Biochemist: The target is a DUF3293 domain-containing protein from an unclassified Thioalkalivibrio, possibly just one domain of it.

Target sequence: MLLRIGQRDPRLEAAVQAQGVKQASLLTAWNPRSDPLPEPENRARQARLERELAQAGWRCWPTVHRDPAGRWADEPGCCVLGMGAAELDTWMVGFDQNAAVVIEPPGTPRLVWHPALRSAG

Starting antibody Fv, numbered sequentially along each chain: VH: EVQLVESGGGLVQPKGSLKLSCAASGFTFSGGFMNWVRQAPGKGLEWVARILVLPDTSVTYYADSVKDRFTISRDDSQSMLYLQMNNLKTEDTAMYYCVRLGLEYWGQGTSVTVSS VL: DIQMTQSPASLSASVGETVTITCRASGNINKNLAWFQQKQGKSPQLLVYNANKLQDGVPSRFSGSGSGTQYSLKINSLQPEDFGSYYCQHSSLKSMTFGGGTKLEIK

Backbone model:
């Protein structure tokens, strides 16, 4: 499913609600700390993220994340059902991601920053 | 190279106590679940406990068979996982494995025998 | 809690045969299911995750399938190194459950 970051997606909101959960999160393992990596390394990181999410008990849907402003290329990702901001810190730390997105239908998606970027204040 | 090395197993009497350790290296230890899984001689695999550390708390889960007797803990500064086992029973006799989140990496195990 | 019923408990087969091991969950697990191989005296090794995703380094003669409550591991053209024990495994947020295991023996 192709998702435009920062924008509502009625199909995703309906799908999340149909699962009986109040929230979901968008995660990627692509380009840790926004530093570009070769595609094979990024694919291996994404496969590891998907496996570890499943082994921790999360249900995920594969997604593609698009920057509507065109500032960066499309990235593979996951929509993690039921995951909210409280759980995201672990995954951002574990995969060196600066930010992730929480979806709480209905509404505009919310950006969540890596703990180190928040607690630097 | 990911490595998980368990220690602290041995022979112990019923109602006794034992503390297992697992030294981890080769990955970012903070930010993920760690698990203990056991296997009685000639039997199948049984999950024991898992632990995750969040910024303000730790989250632990236990199998019903060990709840209130076992305590899982970790020290992320030393990359160590622990299992404190109290009030041991003969049915706790098993090989105990330290297992990383993702279940791709298992230690070699440490043997615990509870016998009168 | 989800219970996993794995069958058969033991299976005899010859090199070159194709075998199937099944795992039934007590409720819908949405493909959150893994398969492990354990050889005598060794730690378990991950074969398949998310029901049908093959772990890196695992031969393509292994495949997983299933959805809902019914899942299978298929091993095509058995090799001598494939004999051992097999376990299915499901994770929830609070716990982890293994099937009872299948001992695969040479006929």

Structural biologist: Nothing here has been measured, so every structure and every effect on binding is a model's prediction.

Biochemist: Round 1 is H:R50→Y, in CDR-H2 of the heavy chain. The arginine hydrogen-bonds to the backbone of target Q55 and A56. In the model, does this tighten or loosen the complex?

Structural biologist: It loosens it greatly, leaving no reliable placement for the antibody. Those target residues end a helix, where exposed carbonyls welcome hydrogen-bond donors. Tyrosine probably cannot replace arginine's long, flexible, positively charged donor.

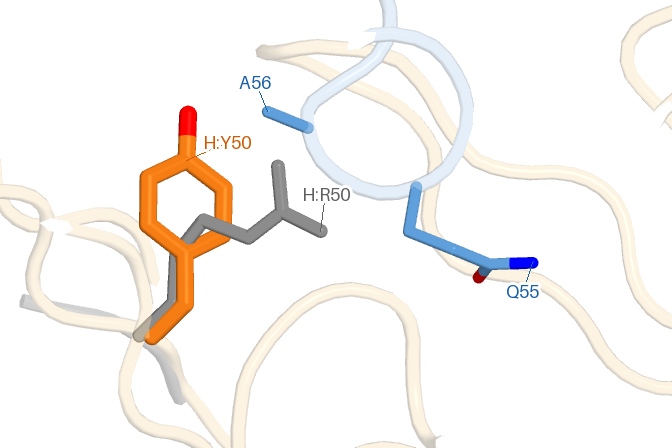
H:R50→Y overlaid on the earlier pose near target Q55 and A56, with the old side chain gray, the new one orange and target residues blue. Throughout, dashed lines are the polar contacts of just the one model drawn; only those that persist from model to model count as bonds in the text.

Biochemist: Round 2 is H:G102→S in CDR-H3, where the glycine only grazes target R51, E52 and Q55. What's the predicted binding outcome?

Structural biologist: A large reduction, with no dependable pose. Such faint contacts don't explain it, but the loop may need glycine's backbone freedom, or lack room for a side chain.

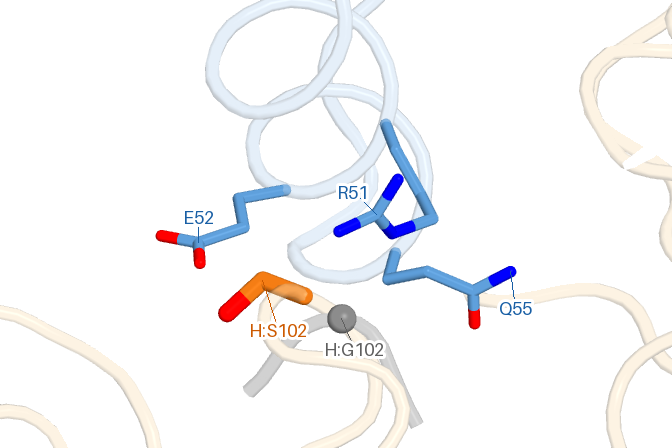
H:G102→S overlaid on the earlier pose, with target R51, E52 and Q55.

Biochemist: Round 3 is L:Y49→F, in the light-chain framework. The tyrosine rests against target R51. Does that hurt predicted binding?

Structural biologist: No, it is essentially unchanged. Phenylalanine rests against R51 too, suggesting that the ring matters more than the hydroxyl. With nothing gained, the starting design remains the incumbent, our running best.

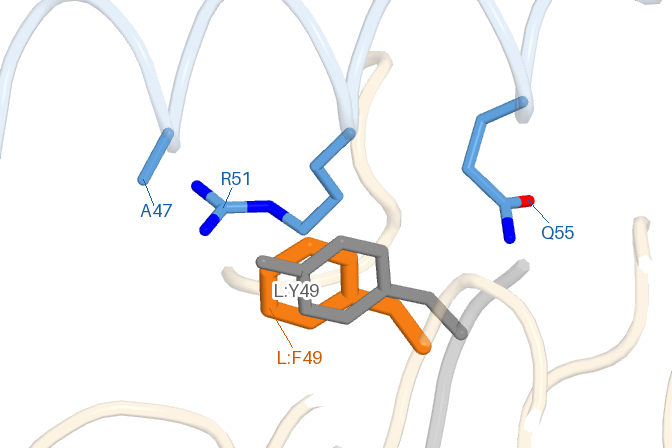
L:Y49→F with target A47, R51 and Q55.

Biochemist: Round 4, H:R50→M, returns to the arginine bonded to the backbone of target Q55 and A56. Is the modelled complex tighter or looser?

Structural biologist: Much looser, and the docking becomes uncertain. Methionine is long and flexible but cannot donate those hydrogen bonds. Taken with tyrosine, that points to a need for arginine's charged tip.

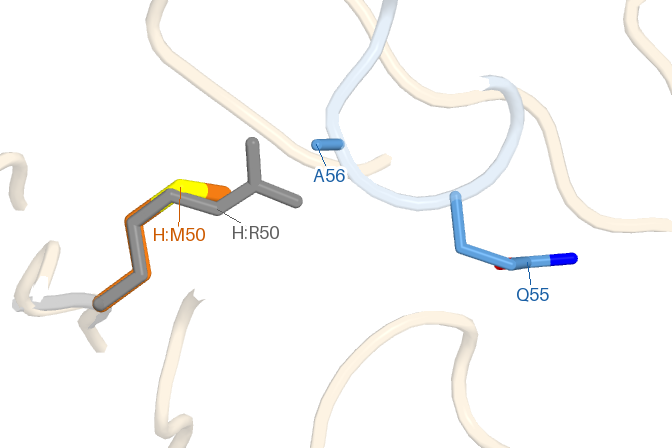
H:R50→M overlaid on the earlier pose, with target Q55 and A56.

Biochemist: Round 5 is H:R100→M in CDR-H3. This arginine forms a salt bridge with target E52 but also sits near the like charge of target R48. What outcome is computed?

Structural biologist: A steep reduction in binding, without a trustworthy pose. Removing the charge would relieve repulsion and sacrifice the salt bridge, and the bridge apparently matters more.

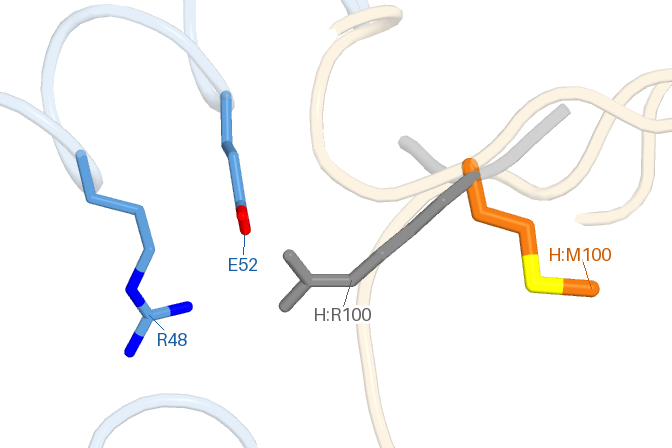
H:R100→M overlaid on the earlier pose, with target R48 and E52.

Biochemist: Round 6 pairs H:G31→T in CDR-H1 with L:N32→Y in CDR-L1. The glycine brushes target T90 and V93, and the asparagine hydrogen-bonds to the backbone of target A54. Does the pair hurt predicted binding?

Structural biologist: Yes, badly, and the model cannot settle on an arrangement. Both mutations add bulk and might crowd the interface, but their effects can't be separated.

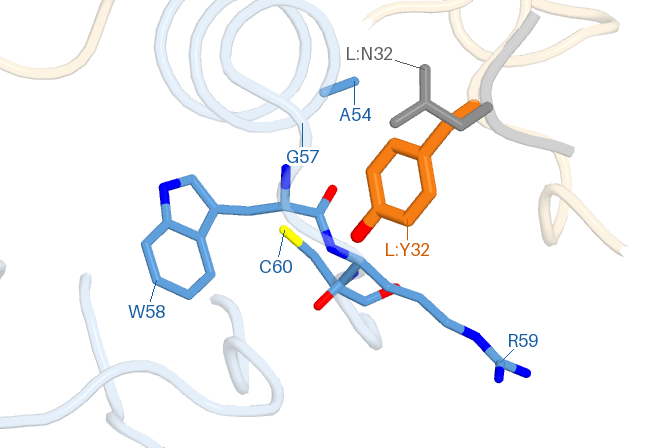
L:N32→Y overlaid on the earlier pose, with target A54, G57, W58, R59 and C60.

Biochemist: Round 7 combines H:L101→I in CDR-H3 with L:A34→R in CDR-L1. The leucine nestles against target E52, Q55, A56 and W91, while the alanine skims target Q55. Do they tighten or loosen the modelled complex?

Structural biologist: They loosen it sharply, and no convincing pose emerges. Isoleucine branches closer to the backbone, and arginine needs far more room than alanine. Either could spoil the fit.

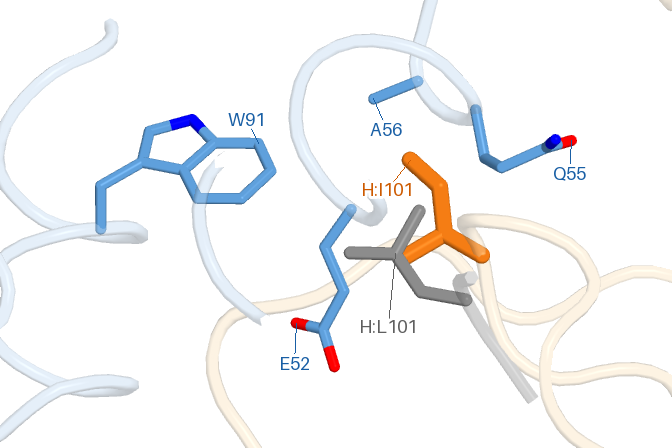
H:L101→I overlaid on the earlier pose, with target E52, Q55, A56 and W91.

Biochemist: Round 8 is H:L52→N in CDR-H2, where the leucine leans on target T90. What's the predicted binding outcome?

Structural biologist: An improvement, so this becomes the incumbent. Asparagine makes only glancing contact with T90, which doesn't explain the gain. A smaller, polar residue may let the loop sit more comfortably beside that helix.

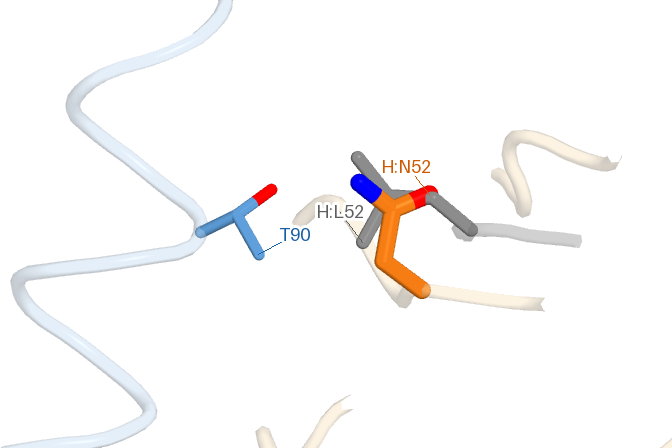
H:L52→N with target T90.

Biochemist: Round 9 puts L:L93→P into that new incumbent. This CDR-L3 leucine lies against target G57 and W58. Does it hurt binding in the model?

Structural biologist: Yes, severely, so the leucine stays. Proline keeps the G57 contact but loses W58. It has less reach and restricts the backbone, which may make CDR-L3 a poorer match for this target loop.

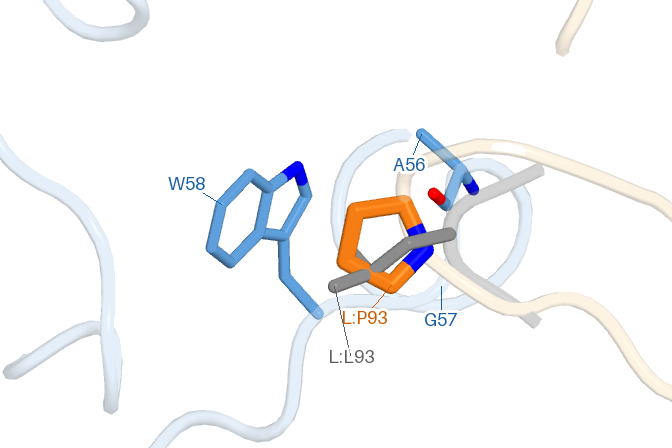
L:L93→P with target A56, G57 and W58.

Biochemist: Round 10 brings L:K31→N and L:N32→Q, both in CDR-L1. The lysine has no lasting target contact, while the asparagine touches target A54 and hydrogen-bonds to its backbone. Does the modelled complex tighten or loosen?

Structural biologist: It tightens, and both mutations are carried forward. L:N31 has no lasting contact either. L:Q32 sits against target A54 and R59 and hydrogen-bonds to the backbone of W58 instead. Glutamine's extra length plausibly helps it reach that loop, though neither mutation is tested alone.

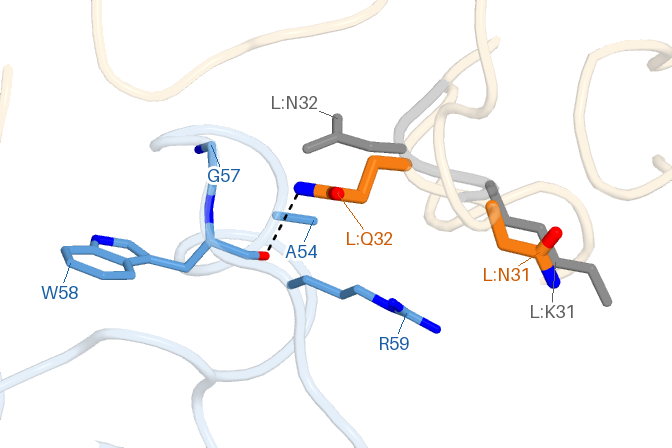
L:N32→Q and L:K31→N with target A54, G57, W58 and R59.

Biochemist: Round 11 is L:N30→Y, also in CDR-L1, where the asparagine meets target R59. What's the expected effect on binding?

Structural biologist: An improvement, and the tyrosine joins the incumbent. Its partner is still R59, but an aromatic ring probably offers arginine a broader surface and perhaps a cation–π interaction.

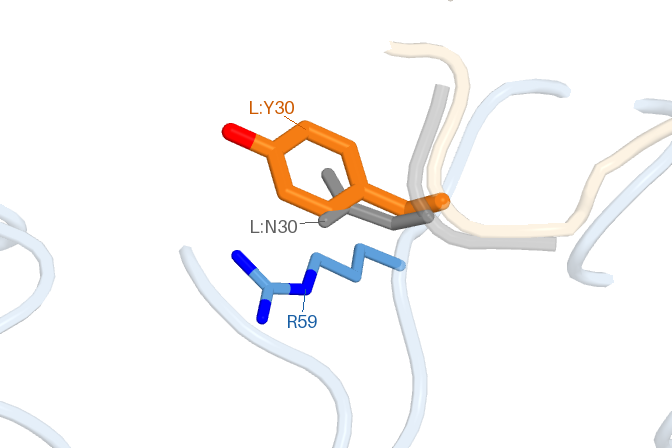
L:N30→Y with target R59.

Biochemist: Round 12 couples H:E104→D in CDR-H3 with L:L93→P. The glutamate forms a salt bridge with target R51, close to the like charge of target E52, and the leucine contacts target G57 and W58. Do they hurt predicted binding?

Structural biologist: Yes, heavily, and neither is kept. Aspartate retains the salt bridge, and this time proline touches both G57 and W58. L:Q32 gains contact with target R59 and H:R100 no longer sits close to target R48, but H:R50 loses its bond to the target Q55 backbone.

Proline's cost in the model may therefore involve loop shape, beyond any lost W58 contact. Since it does harm alone, aspartate can't be judged here.

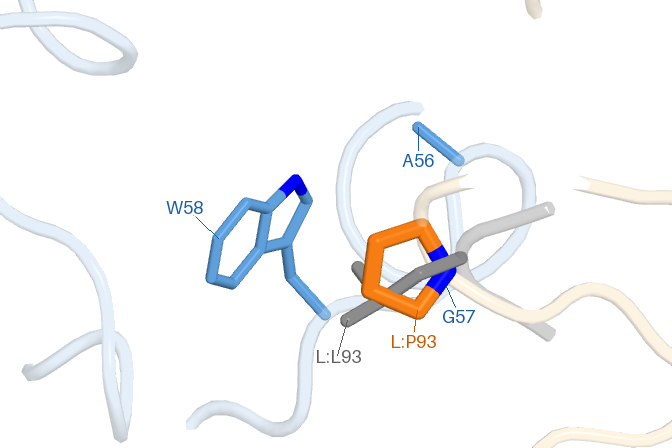
L:L93→P with target A56, G57 and W58.

Biochemist: Round 13 combines H:F33→V in CDR-H1 with H:L101→G. The phenylalanine presses against target A56, T90 and W91, and the leucine against target E52, Q55 and A56. Is the computed complex tighter or looser?

Structural biologist: Looser, so the incumbent stands. Valine keeps only W91, and glycine merely grazes E52 and Q55. H:R50 picks up contact with target A56, but H:G102 loses a backbone hydrogen bond to target R51. Shrinking both side chains probably leaves the patch between the target's helices underfilled, though the blame can't be divided.

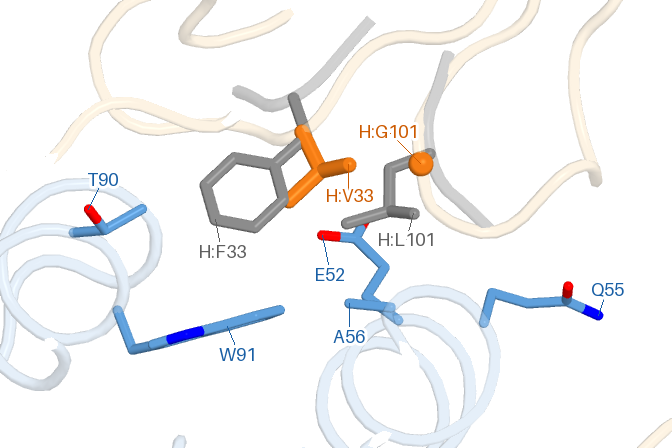
H:L101→G and H:F33→V with target E52, Q55, A56, T90 and W91.

Biochemist: Round 14 is L:L93→P alone, now in the incumbent with the altered CDR-L1. The leucine still lies against target G57 and W58. What's the predicted outcome?

Structural biologist: A large reduction in binding, so it is dropped. Proline touches only G57, and H:F33 loses contact with target A56. That change in the other chain fits the idea that proline disturbs how the whole antibody sits.

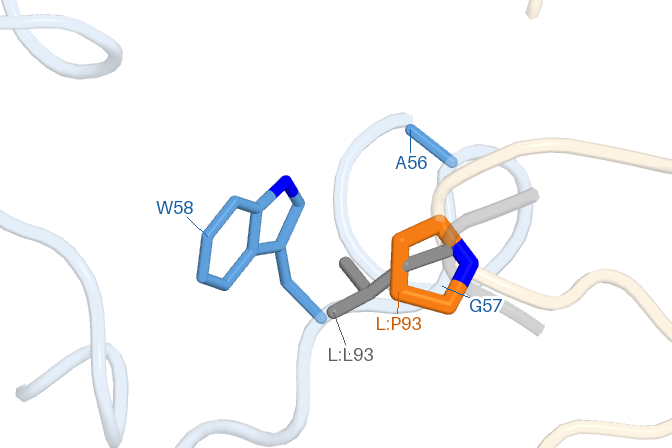
L:L93→P with target A56, G57 and W58.

Biochemist: Which design comes out best overall?

Structural biologist: The round 11 incumbent, carrying H:L52→N, L:N30→Y, L:K31→N and L:N32→Q. It is predicted to bind far better than the starting design, with a confidently modelled interface.

Final sequence: VH: EVQLVESGGGLVQPKGSLKLSCAASGFTFSGGFMNWVRQAPGKGLEWVARINVLPDTSVTYYADSVKDRFTISRDDSQSMLYLQMNNLKTEDTAMYYCVRLGLEYWGQGTSVTVSS VL: DIQMTQSPASLSASVGETVTITCRASGNIYNQLAWFQQKQGKSPQLLVYNANKLQDGVPSRFSGSGSGTQYSLKINSLQPEDFGSYYCQHSSLKSMTFGGGTKLEIK

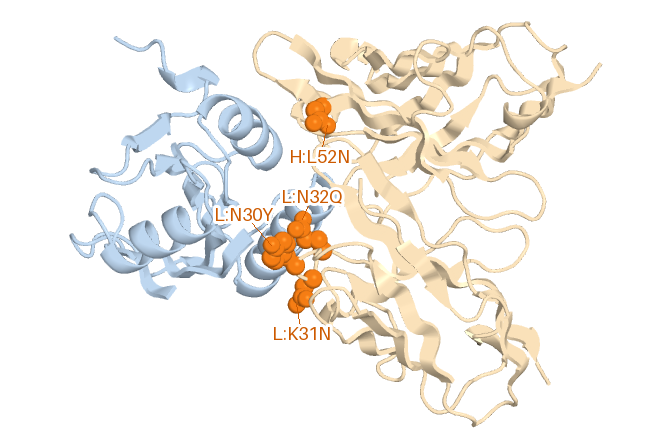
The whole final complex, with the target pale blue, the binder pale orange and side chains that differ from the start as orange spheres.

Biochemist: What does this target want from a binder?

Structural biologist: Along the target helix from R48 to A56, the predictions favor matched charges and backbone hydrogen bonds. Arginine suits H:50, at the helix end, and H:100, opposite E52. Target R51 takes an aromatic ring at L:49, with or without a hydroxyl, and pairs with an acid at H:104, although that charge is never removed to test it.

Between the helices, they favor keeping the bulky hydrophobic pair H:F33 and H:L101, with glycine at H:102 and a smaller, polar asparagine at H:52 beside target T90. The target loop from G57 to R59 is best served by leucine at L:93, tyrosine at L:30 and, tested only alongside L:N31, glutamine at L:32.

They argue against replacing either heavy-chain arginine with a neutral residue, adding a side chain at H:102, shrinking the hydrophobic pair together, or putting proline at L:93.